Target, a LysR family transcriptional regulator from Pseudomonadota: MSRRQLPPLHALRVFETAARAESLSAAAQELSITHGAVSRQIALLEDWLGQTLFVRQGQRNVATDHARAFAAEISAAFDRIDDAAVRFGKAPQTRIVRVNAQTTLAMHWLIARLPAFHAAYPDVQVVVTTSSSADPAFRGCLLYTS

Starting binder, an antibody Fv with its heavy chain variable domain (HC) and light chain variable domain (LC): VH: QVQLQESGPGLVAPSQSLSITCTVSGFSYNSLVINWVRQPPGKGLEWLGMIASRGDTFYNSALKSRLSISKDNSKSQVFLKMNSLHTDDTARYYCAREVQQTLPYWGQGTTLTVSS VL: DIVLTQSPASLSASVGETVTITCRASGNIGDLLAWYQQKQGKSPQLLVYYATNLADGVPSRFSGSGSGTQYSLKINSLQPDDFGSYYCQHNFGEEDTFGGGTKLEIK

Folding the sequences together gives this model.
Amino acid sequence: MSRRQLPPLHALRVFETAARAESLSAAAQELSITHGAVSRQIALLEDWLGQTLFVRQGQRNVATDHARAFAAEISAAFDRIDDAAVRFGKAPQTRIVRVNAQTTLAMHWLIARLPAFHAAYPDVQVVVTTSSSADPAFRGCLLYTS
Amino acid sequence: QVQLQESGPGLVAPSQSLSITCTVSGFSYNSLVINWVRQPPGKGLEWLGMIASRGDTFYNSALKSRLSISKDNSKSQVFLKMNSLHTDDTARYYCAREVQQTLPYWGQGTTLTVSS
Amino acid sequence: DIVLTQSPASLSASVGETVTITCRASGNIGDLLAWYQQKQGKSPQLLVYYATNLADGVPSRFSGSGSGTQYSLKINSLQPDDFGSYYCQHNFGEEDTFGGGTKLEIK
Repeated sequence: MSRRQLPPLHALRVFETAARAESLSAAAQELSITHGAVSRQIALLEDWLGQTLFVRQGQRNVATDHARAFAAEISAAFDRIDDAAVRFGKAPQTRIVRVNAQTTLAMHWLIARLPAFHAAYPDVQVVVTTSSSADPAFRGCLLYTS
Repeated sequence: QVQLQESGPGLVAPSQSLSITCTVSGFSYNSLVINWVRQPPGKGLEWLGMIASRGDTFYNSALKSRLSISKDNSKSQVFLKMNSLHTDDTARYYCAREVQQTLPYWGQGTTLTVSS
Repeated sequence: DIVLTQSPASLSASVGETVTITCRASGNIGDLLAWYQQKQGKSPQLLVYYATNLADGVPSRFSGSGSGTQYSLKINSLQPDDFGSYYCQHNFGEEDTFGGGTKLEIK
């Protein structure tokens, strides 16, 4: 198998956030790092790619259309890695199904249906998380056990 | 085979300015990311700054007001400039090529002595 | 900015012993930690990148471990050529930072 050619992985993480954020400052706040740290990681990724990903428009750095397309591909790849890690993680004695509910409305819809699900699958534990938390070290979690 | 070589003045008086040149050879010029690191006698390594291939620069915040890094792509050279030298700036100065956010290639270093 | 605290500052050991050097980061550095060896009078040489990967040509008796804020370099069965100084380094923030170094001396 040929040796895999990967960009700097931390730079990819920072880039994905920066590409969807309103500004590099907003991305820095979300990542809990400085604006300079974000700028450095983007510069290193651009160097690796040989391509400009952000351009100056007025007072802001704006992701190009190419950069947004690239970020979408990177997000999909990260999702596949996350899915694989869940499948190969430690298996609990009870089967655990993880559901990401990103809005309060989706959370309420899901909670309303959990009793019927538990009645049909009593050996399955549903763990509900939200990625909308402002603190990335904290996840909302609801466990329903009998 | 990647080679880096630092060259500088060797001995400089306090309050003067320094320019050290890093000459890079033996590789493709598609990506040239150079970091500068110094080591005072008997002490540890201190990161000074870096220049990305596209020219963006980043500096050690404690030294930023006195440092400037630039490059000449046509000569494959990177320059470290430092103003207002103190005797505490006496050190061995290295350039190192960054690959994948690590420093696998280092020059031999050049010694700067700041003495009156 | 993120500070690396390296310990011990110096270490005496005999050939054949196993030693461990630690590097603690003041914040999470995403496994962007490298280890360098510097022999007396020589330039630093990369030993480990991304916390656990050995650089080309580094003997397998060296190993890196850790994640988050805690990292270690382990040297099994010390050889005479292993004595010198060791530095950890991160490339996570706006600035690189080196640890203070560990001088490994023959006992």

Regulators of this family are bacterial proteins that control genes by binding DNA, and the sequence here may be only one domain of the whole. An interface score from a structure prediction model underlies every effect described below; the structures are computed too, and nothing has been measured. Residues marked HC or LC belong to the binder, numbered sequentially along each chain, and the others belong to the target.

The site is mostly helical. His10 and Ala11 sit in one helical stretch, and more helical residues run from Gly36 to Trp48. Loop residues Leu6, Pro7, Pro8, Thr34 and Thr52 fill in the edges, along with Phe54 from a strand. The chemistry is mixed: Leu44, Leu45, Trp48 and the prolines offer greasy surface, Arg40 is positive, and Glu46 and Asp47 are negative. In the starting design, HC Phe58 lies against Ser39, Arg40 and Ala43, LC Asp96 forms a salt bridge with Arg40, and HC Gln101 rests on Pro8 and hydrogen-bonds to Gln41. This is the first baseline.

The first design has valine in place of LC Gly93, in the third light chain loop (CDR-L3). Predicted binding is reduced, and the baseline stays. Glycine makes only slight contact with Ala37 and Arg40, and with valine the model no longer places the binder reliably. Valine's branched side chain allows the backbone less freedom than glycine does, which may be the trouble, though the contacts cannot confirm it.

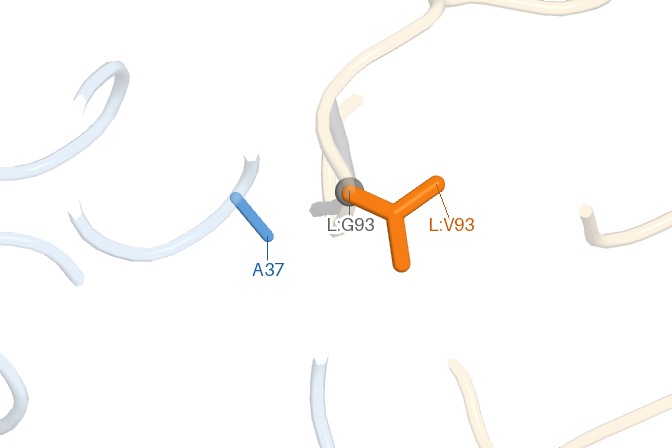
Valine in place of LC Gly93, with the old side chain in gray, the new one in orange and the target's Ala37 in blue. Here and below, any dashes link polar atoms that lie close in one sampled model; some don't hold up in repeat predictions, and the text doesn't count them.

The next design puts phenylalanine in place of HC Gln101, in CDR-H3. Predicted binding is improved, and this becomes the baseline. Glutamine touches Pro8 and hydrogen-bonds to Gln41; phenylalanine gives up that bond and instead packs against Pro8, Ala11, Leu44, Leu45 and Trp48. The likely reason is that a large nonpolar ring suits this greasy patch better than a polar side chain. The gain comes even though HC Ser53 and HC Arg54 lose their hydrogen bonds to Asp47 and Thr52.

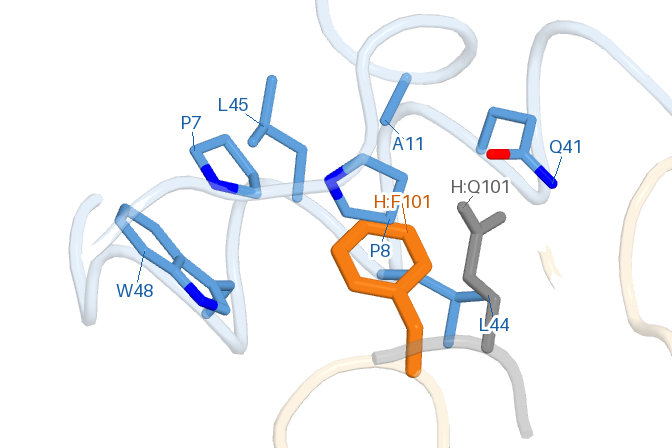
Phenylalanine in place of HC Gln101, near the target's Pro8, Leu44, Leu45 and Trp48.

Serine in place of HC Phe58, in CDR-H2, comes next. Predicted binding is greatly reduced, so the baseline stands. In the baseline the phenylalanine lies over Ser39 and Arg40. Serine is small and polar, and probably cannot replace that contact surface; the model loses confidence in how the whole binder sits.

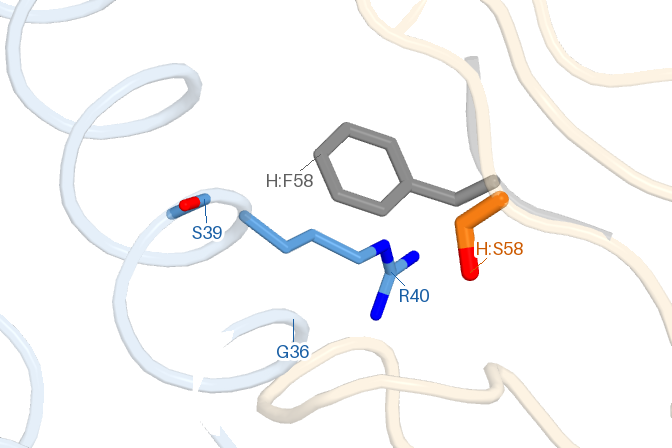
Serine in place of HC Phe58, laid onto the earlier design's pose, with the target's Gly36, Ser39 and Arg40.

Another design carries histidine in place of LC Gly30, in CDR-L1. Predicted binding is essentially unchanged, and the mutation is not carried forward. Glycine has no steady contact with the target, whereas histidine packs against the target's His10. LC Glu94 loses its contact with Ala37 at the same time, so one new contact at the edge does not amount to a predicted gain here.

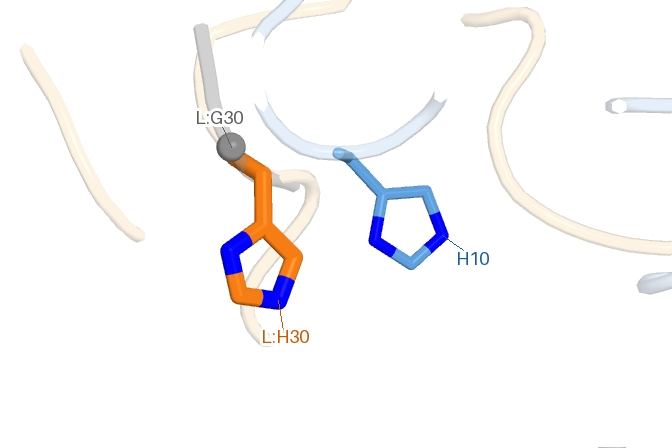
Histidine in place of LC Gly30, beside the target's His10.

Four mutations now arrive together: leucine in place of HC Phe58, tyrosine in place of HC Phe101, and threonine in place of both LC Asn53 and LC Leu54. Predicted binding is greatly reduced, and the baseline is kept. The two LC positions, in CDR-L2, have no steady target contact to lose. The two HC positions hold the aromatic rings that cover Ser39 and Arg40 on one side and the Leu44 to Trp48 patch on the other. With no dependable pose, the design cannot show which change does the harm.

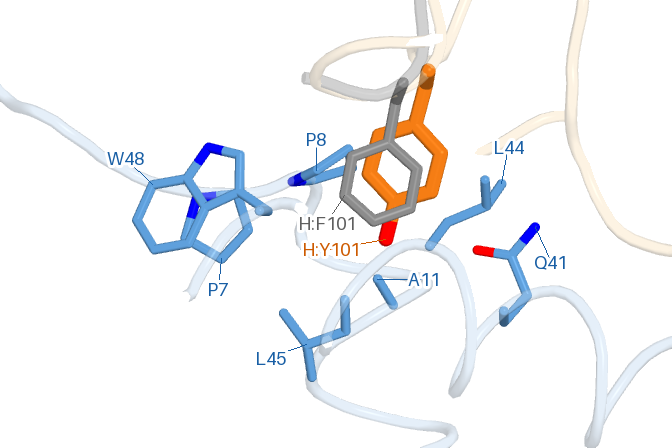
Tyrosine in place of HC Phe101, laid onto the earlier design's pose, with the target's Pro8, Leu44, Leu45 and Trp48.

The following design tests serine in place of HC Phe101 on its own. Predicted binding is reduced, and the baseline does not move. The phenylalanine's broad contact with Pro8, Ala11, Leu44, Leu45 and Trp48 disappears, leaving serine with a faint touch on His10. The binder also shifts, and HC Met50 loses its contacts with Arg40 and Leu44. Serine is probably too small and too polar to fill the space the ring occupied.

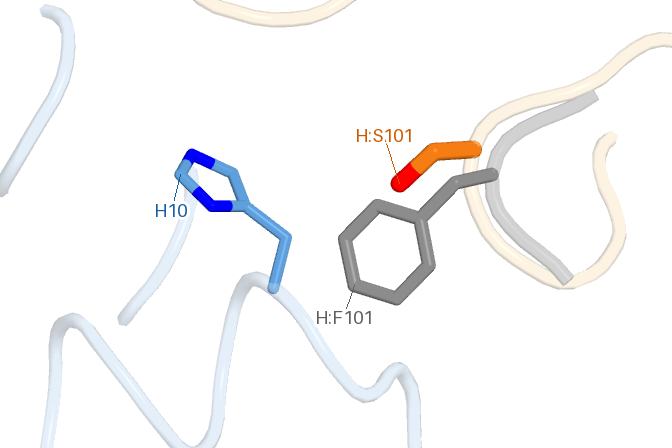
Serine in place of HC Phe101, with the old binder laid onto the new pose, near the target's His10.

Next come leucine in place of LC Tyr50, in CDR-L2, and asparagine in place of LC Gly93. Predicted binding stays about level, and neither mutation is kept. Leucine packs against Pro8 just as tyrosine does, which fits a small nonpolar contact that either side chain can make. Around Arg40 the contacts are reshuffled: the backbone bonds from LC Gly93 and LC Asn91 go, while HC Glu98 gains a salt bridge and LC Glu94 a backbone hydrogen bond.

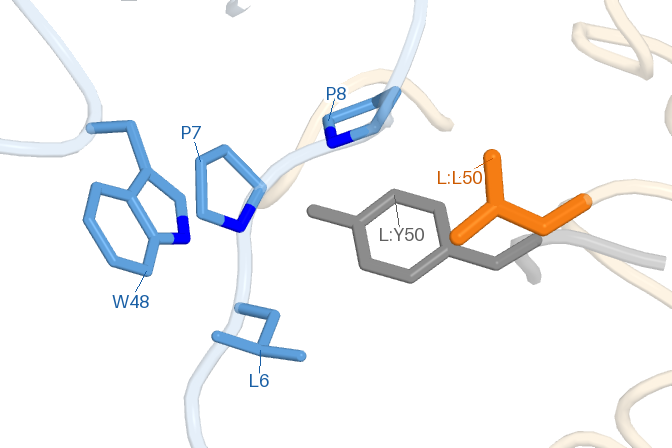
Leucine in place of LC Tyr50, by the target's Leu6, Pro7, Pro8 and Trp48.

Another four-part design combines leucine in place of HC Val33, isoleucine in place of HC Phe101, methionine in place of LC Phe92 and alanine in place of LC Glu94. Predicted binding is greatly reduced, and the baseline remains. All four positions touch the target: HC Val33 at Asp47, HC Phe101 across the greasy patch, LC Phe92 at His10, and LC Glu94 through Thr34, Gly36 and Ala37. The model gives no reliable pose, so the loss belongs to the set and not to any one member.

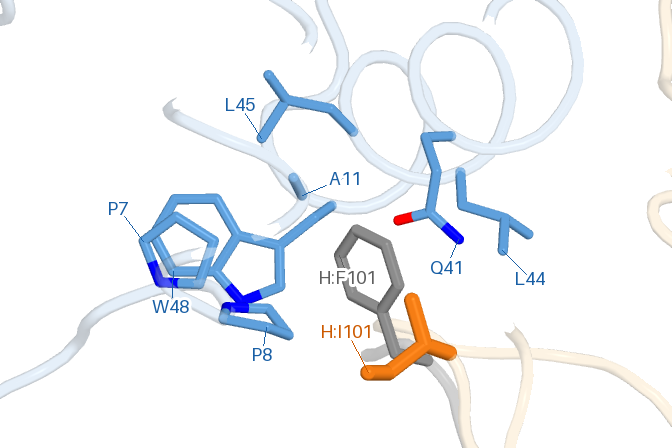
Isoleucine in place of HC Phe101, laid onto the earlier design's pose, with the target's Pro8, Leu44, Leu45 and Trp48.

The next set has arginine in place of HC Ser31, tryptophan in place of LC Tyr50, aspartate in place of LC Asn91 and phenylalanine in place of LC Glu94. Predicted binding is greatly reduced again, with no change of baseline. Before the mutations, HC Ser31 hydrogen-bonds to Asp47, LC Tyr50 packs on Pro8, the backbone of LC Asn91 bonds to Arg40 and Gln41, and LC Glu94 hydrogen-bonds to Thr34. None of these can be traced afterward, and the damage cannot be assigned to a single change.

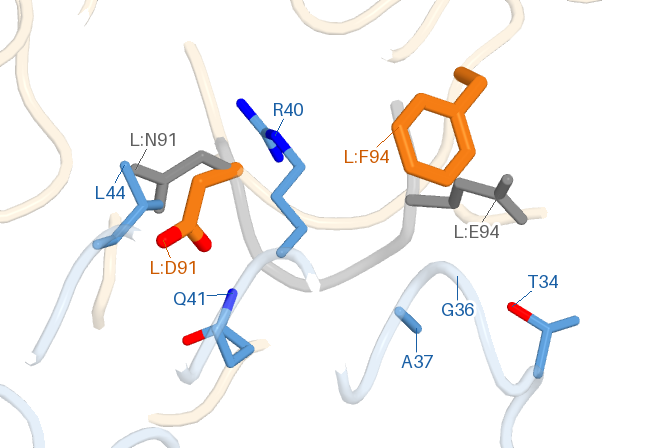
Phenylalanine in place of LC Glu94 and aspartate in place of LC Asn91, laid onto the earlier design's pose, with the target's Thr34, Gly36 and Arg40.

Asparagine in place of HC Gln100 is then paired with serine in place of LC Asp96. Predicted binding is improved, and the pair becomes the baseline. Asparagine still packs against Trp48 and adds a hydrogen bond to it. Serine gives up the salt bridge to Arg40, but LC Asn91 now hydrogen-bonds to that arginine through its side chain instead of its backbone. The new bonds may make up for the lost salt bridge, though the pair does not reveal what each mutation contributes.

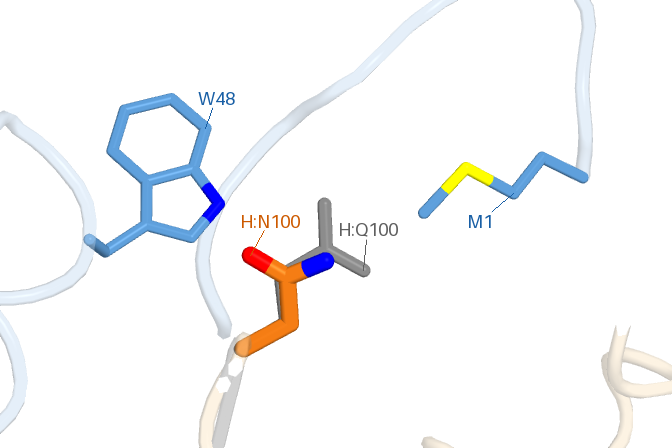
Asparagine in place of HC Gln100, with the old binder laid onto the new pose, near the target's Met1 and Trp48.

Another combination brings histidine in place of HC Phe58, phenylalanine in place of LC Leu32, isoleucine in place of LC Asn91 and serine in place of LC Glu95. Predicted binding is greatly reduced, and the baseline holds. Isoleucine cannot form the side-chain hydrogen bond that asparagine makes to Arg40, and histidine is a smaller, more polar ring than phenylalanine. Either could matter, but the model finds no dependable pose and the four are not separated.

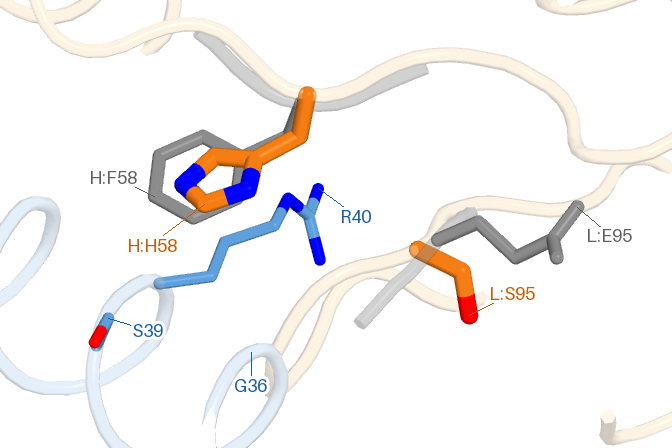
Histidine in place of HC Phe58 and serine in place of LC Glu95, laid onto the earlier design's pose, with the target's Gly36, Ser39 and Arg40.

Now serine replaces HC Leu32, in CDR-H1, and threonine replaces HC Glu98, in CDR-H3. Predicted binding is improved, and both mutations are carried forward. The direct contacts do not explain it: position 32 has no steady contact before or after, and threonine touches Leu44 more lightly than glutamate did. Elsewhere, the backbones of LC Asn91 and LC Glu94 gain hydrogen bonds to Arg40, while HC Asn100 loses its packing on Trp48.

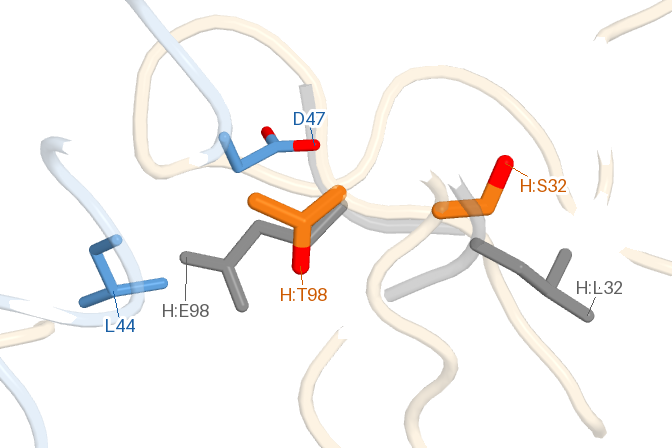
Threonine in place of HC Glu98 and serine in place of HC Leu32, with the target's Leu44 and Asp47.

The next design pairs lysine in place of HC Ser31 with aspartate in place of LC Gly93. Predicted binding is roughly the same, and the baseline is retained. Lysine could in principle attract Asp47, yet it only grazes it, as serine did. At position 93 the backbone keeps its hydrogen bond to Arg40, but those from LC Asn91 and LC Glu94 are lost. Placing a charge near its opposite does not guarantee a salt bridge.

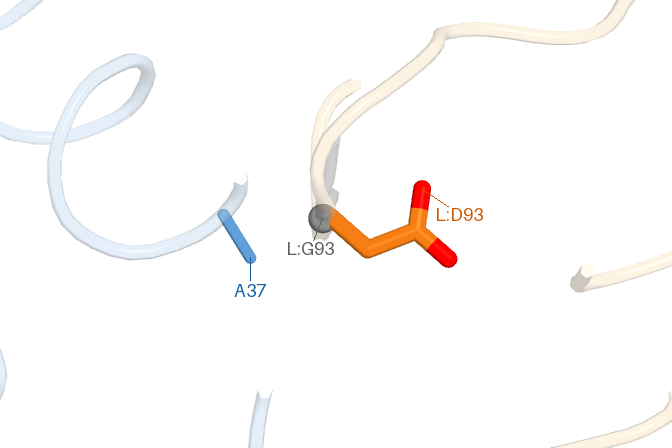
Aspartate in place of LC Gly93, near the target's Ala37.

Four more mutations come as a group: lysine in place of HC Arg54, histidine in place of LC Gly30, glutamate in place of LC Leu32 and valine in place of LC Phe92. Predicted binding is improved, and the group becomes the baseline. Lysine keeps the positive charge and the salt bridge to Glu46, and its side chain adds a hydrogen bond to the backbone of Phe54. Glutamate swaps leucine's contact with His10 for a hydrogen bond to Gln41, while histidine and valine both pack on His10. These polar additions may help, but the credit stays with the group.

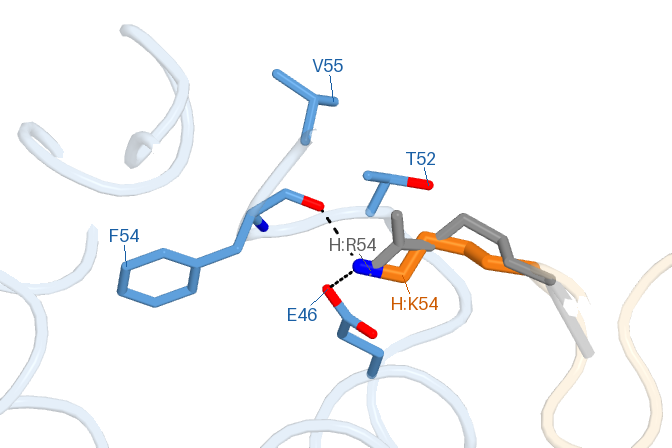
Lysine in place of HC Arg54, with the target's Glu46, Thr52 and Phe54.

Glutamate in place of HC Phe58 and tyrosine in place of LC His30 make up the following design. Predicted binding is greatly reduced, and the baseline stands. Tyrosine still packs on His10 as histidine did. Glutamate keeps contact with Arg40 but loses Ser39 and Ala43, and HC Met50 comes away from Leu44. An opposite charge beside Arg40 apparently does not make up for the lost ring, although the two mutations are not tested apart.

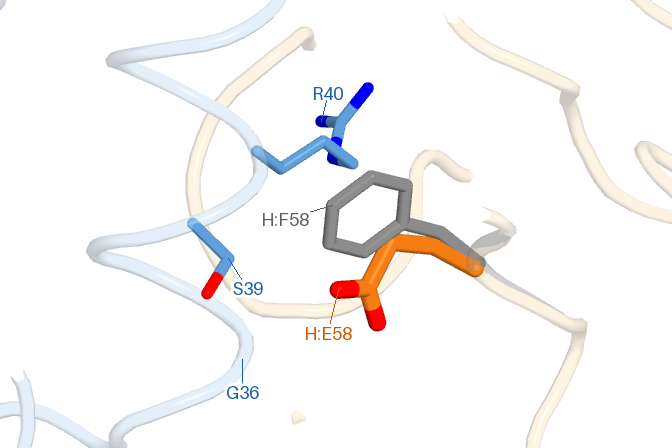
Glutamate in place of HC Phe58, with the old binder laid onto the new pose, near the target's Gly36, Ser39 and Arg40.

That was the last trial, so the overall best is the design carrying the HC Arg54 to lysine group on top of the earlier gains. Its predicted binding is far better than that of the starting design, and its modelled interface is confident.

Final binder, HC and LC: VH: QVQLQESGPGLVAPSQSLSITCTVSGFSYNSSVINWVRQPPGKGLEWLGMIASKGDTFYNSALKSRLSISKDNSKSQVFLKMNSLHTDDTARYYCARTVNFTLPYWGQGTTLTVSS VL: DIVLTQSPASLSASVGETVTITCRASGNIHDELAWYQQKQGKSPQLLVYYATNLADGVPSRFSGSGSGTQYSLKINSLQPDDFGSYYCQHNVGEESTFGGGTKLEIK

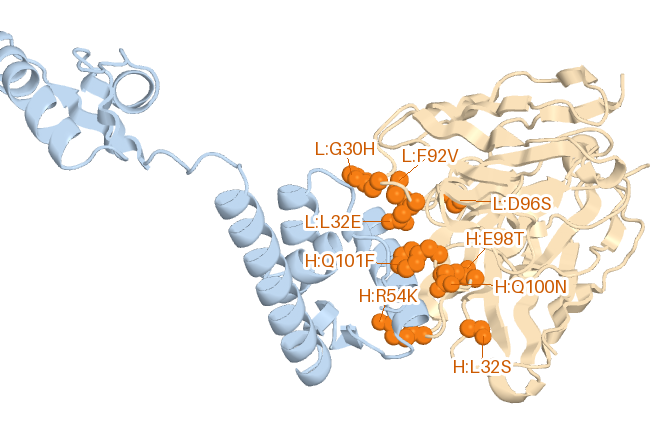
The whole final complex, with the target in pale blue, the binder in pale orange and the side chains that differ from the start as orange spheres.

What does this target want from a binder? The predictions favor two aromatic anchors on the heavy chain. At HC 101, phenylalanine covers the patch formed by Pro7, Pro8, Ala11, Leu44, Leu45 and Trp48; glutamine and serine do worse when compared directly, while tyrosine and isoleucine appear only in poorly scoring groups. At HC 58, phenylalanine lies over Ser39, Arg40 and Ala43. Serine alone is very costly there, and every group that replaces this ring, with leucine, histidine or glutamate, also falls far.

Around the anchors, polar contacts should match their partners. A positive side chain at HC 54 suits Glu46, and lysine serves in the best design. Arg40 is held by LC Asn91 and by the backbones of LC Gly93 and LC Glu94, so keeping asparagine at 91 and glutamate at 94 is the cautious choice, although their replacements were tested only in groups. The salt bridge from LC Asp96 seems dispensable when other contacts to Arg40 are present.

The light chain edge is more forgiving. LC 50 needs only a nonpolar contact with Pro8, which tyrosine or leucine can provide, and LC 30 and LC 92 can rest on His10 with modest side chains. At LC 93, glycine is the safe choice: valine is predicted to hurt, while asparagine and aspartate, each tested with a partner, bring no gain. Above all, avoid trading either heavy chain phenylalanine for something small or polar, and be wary of changing several contact residues at once.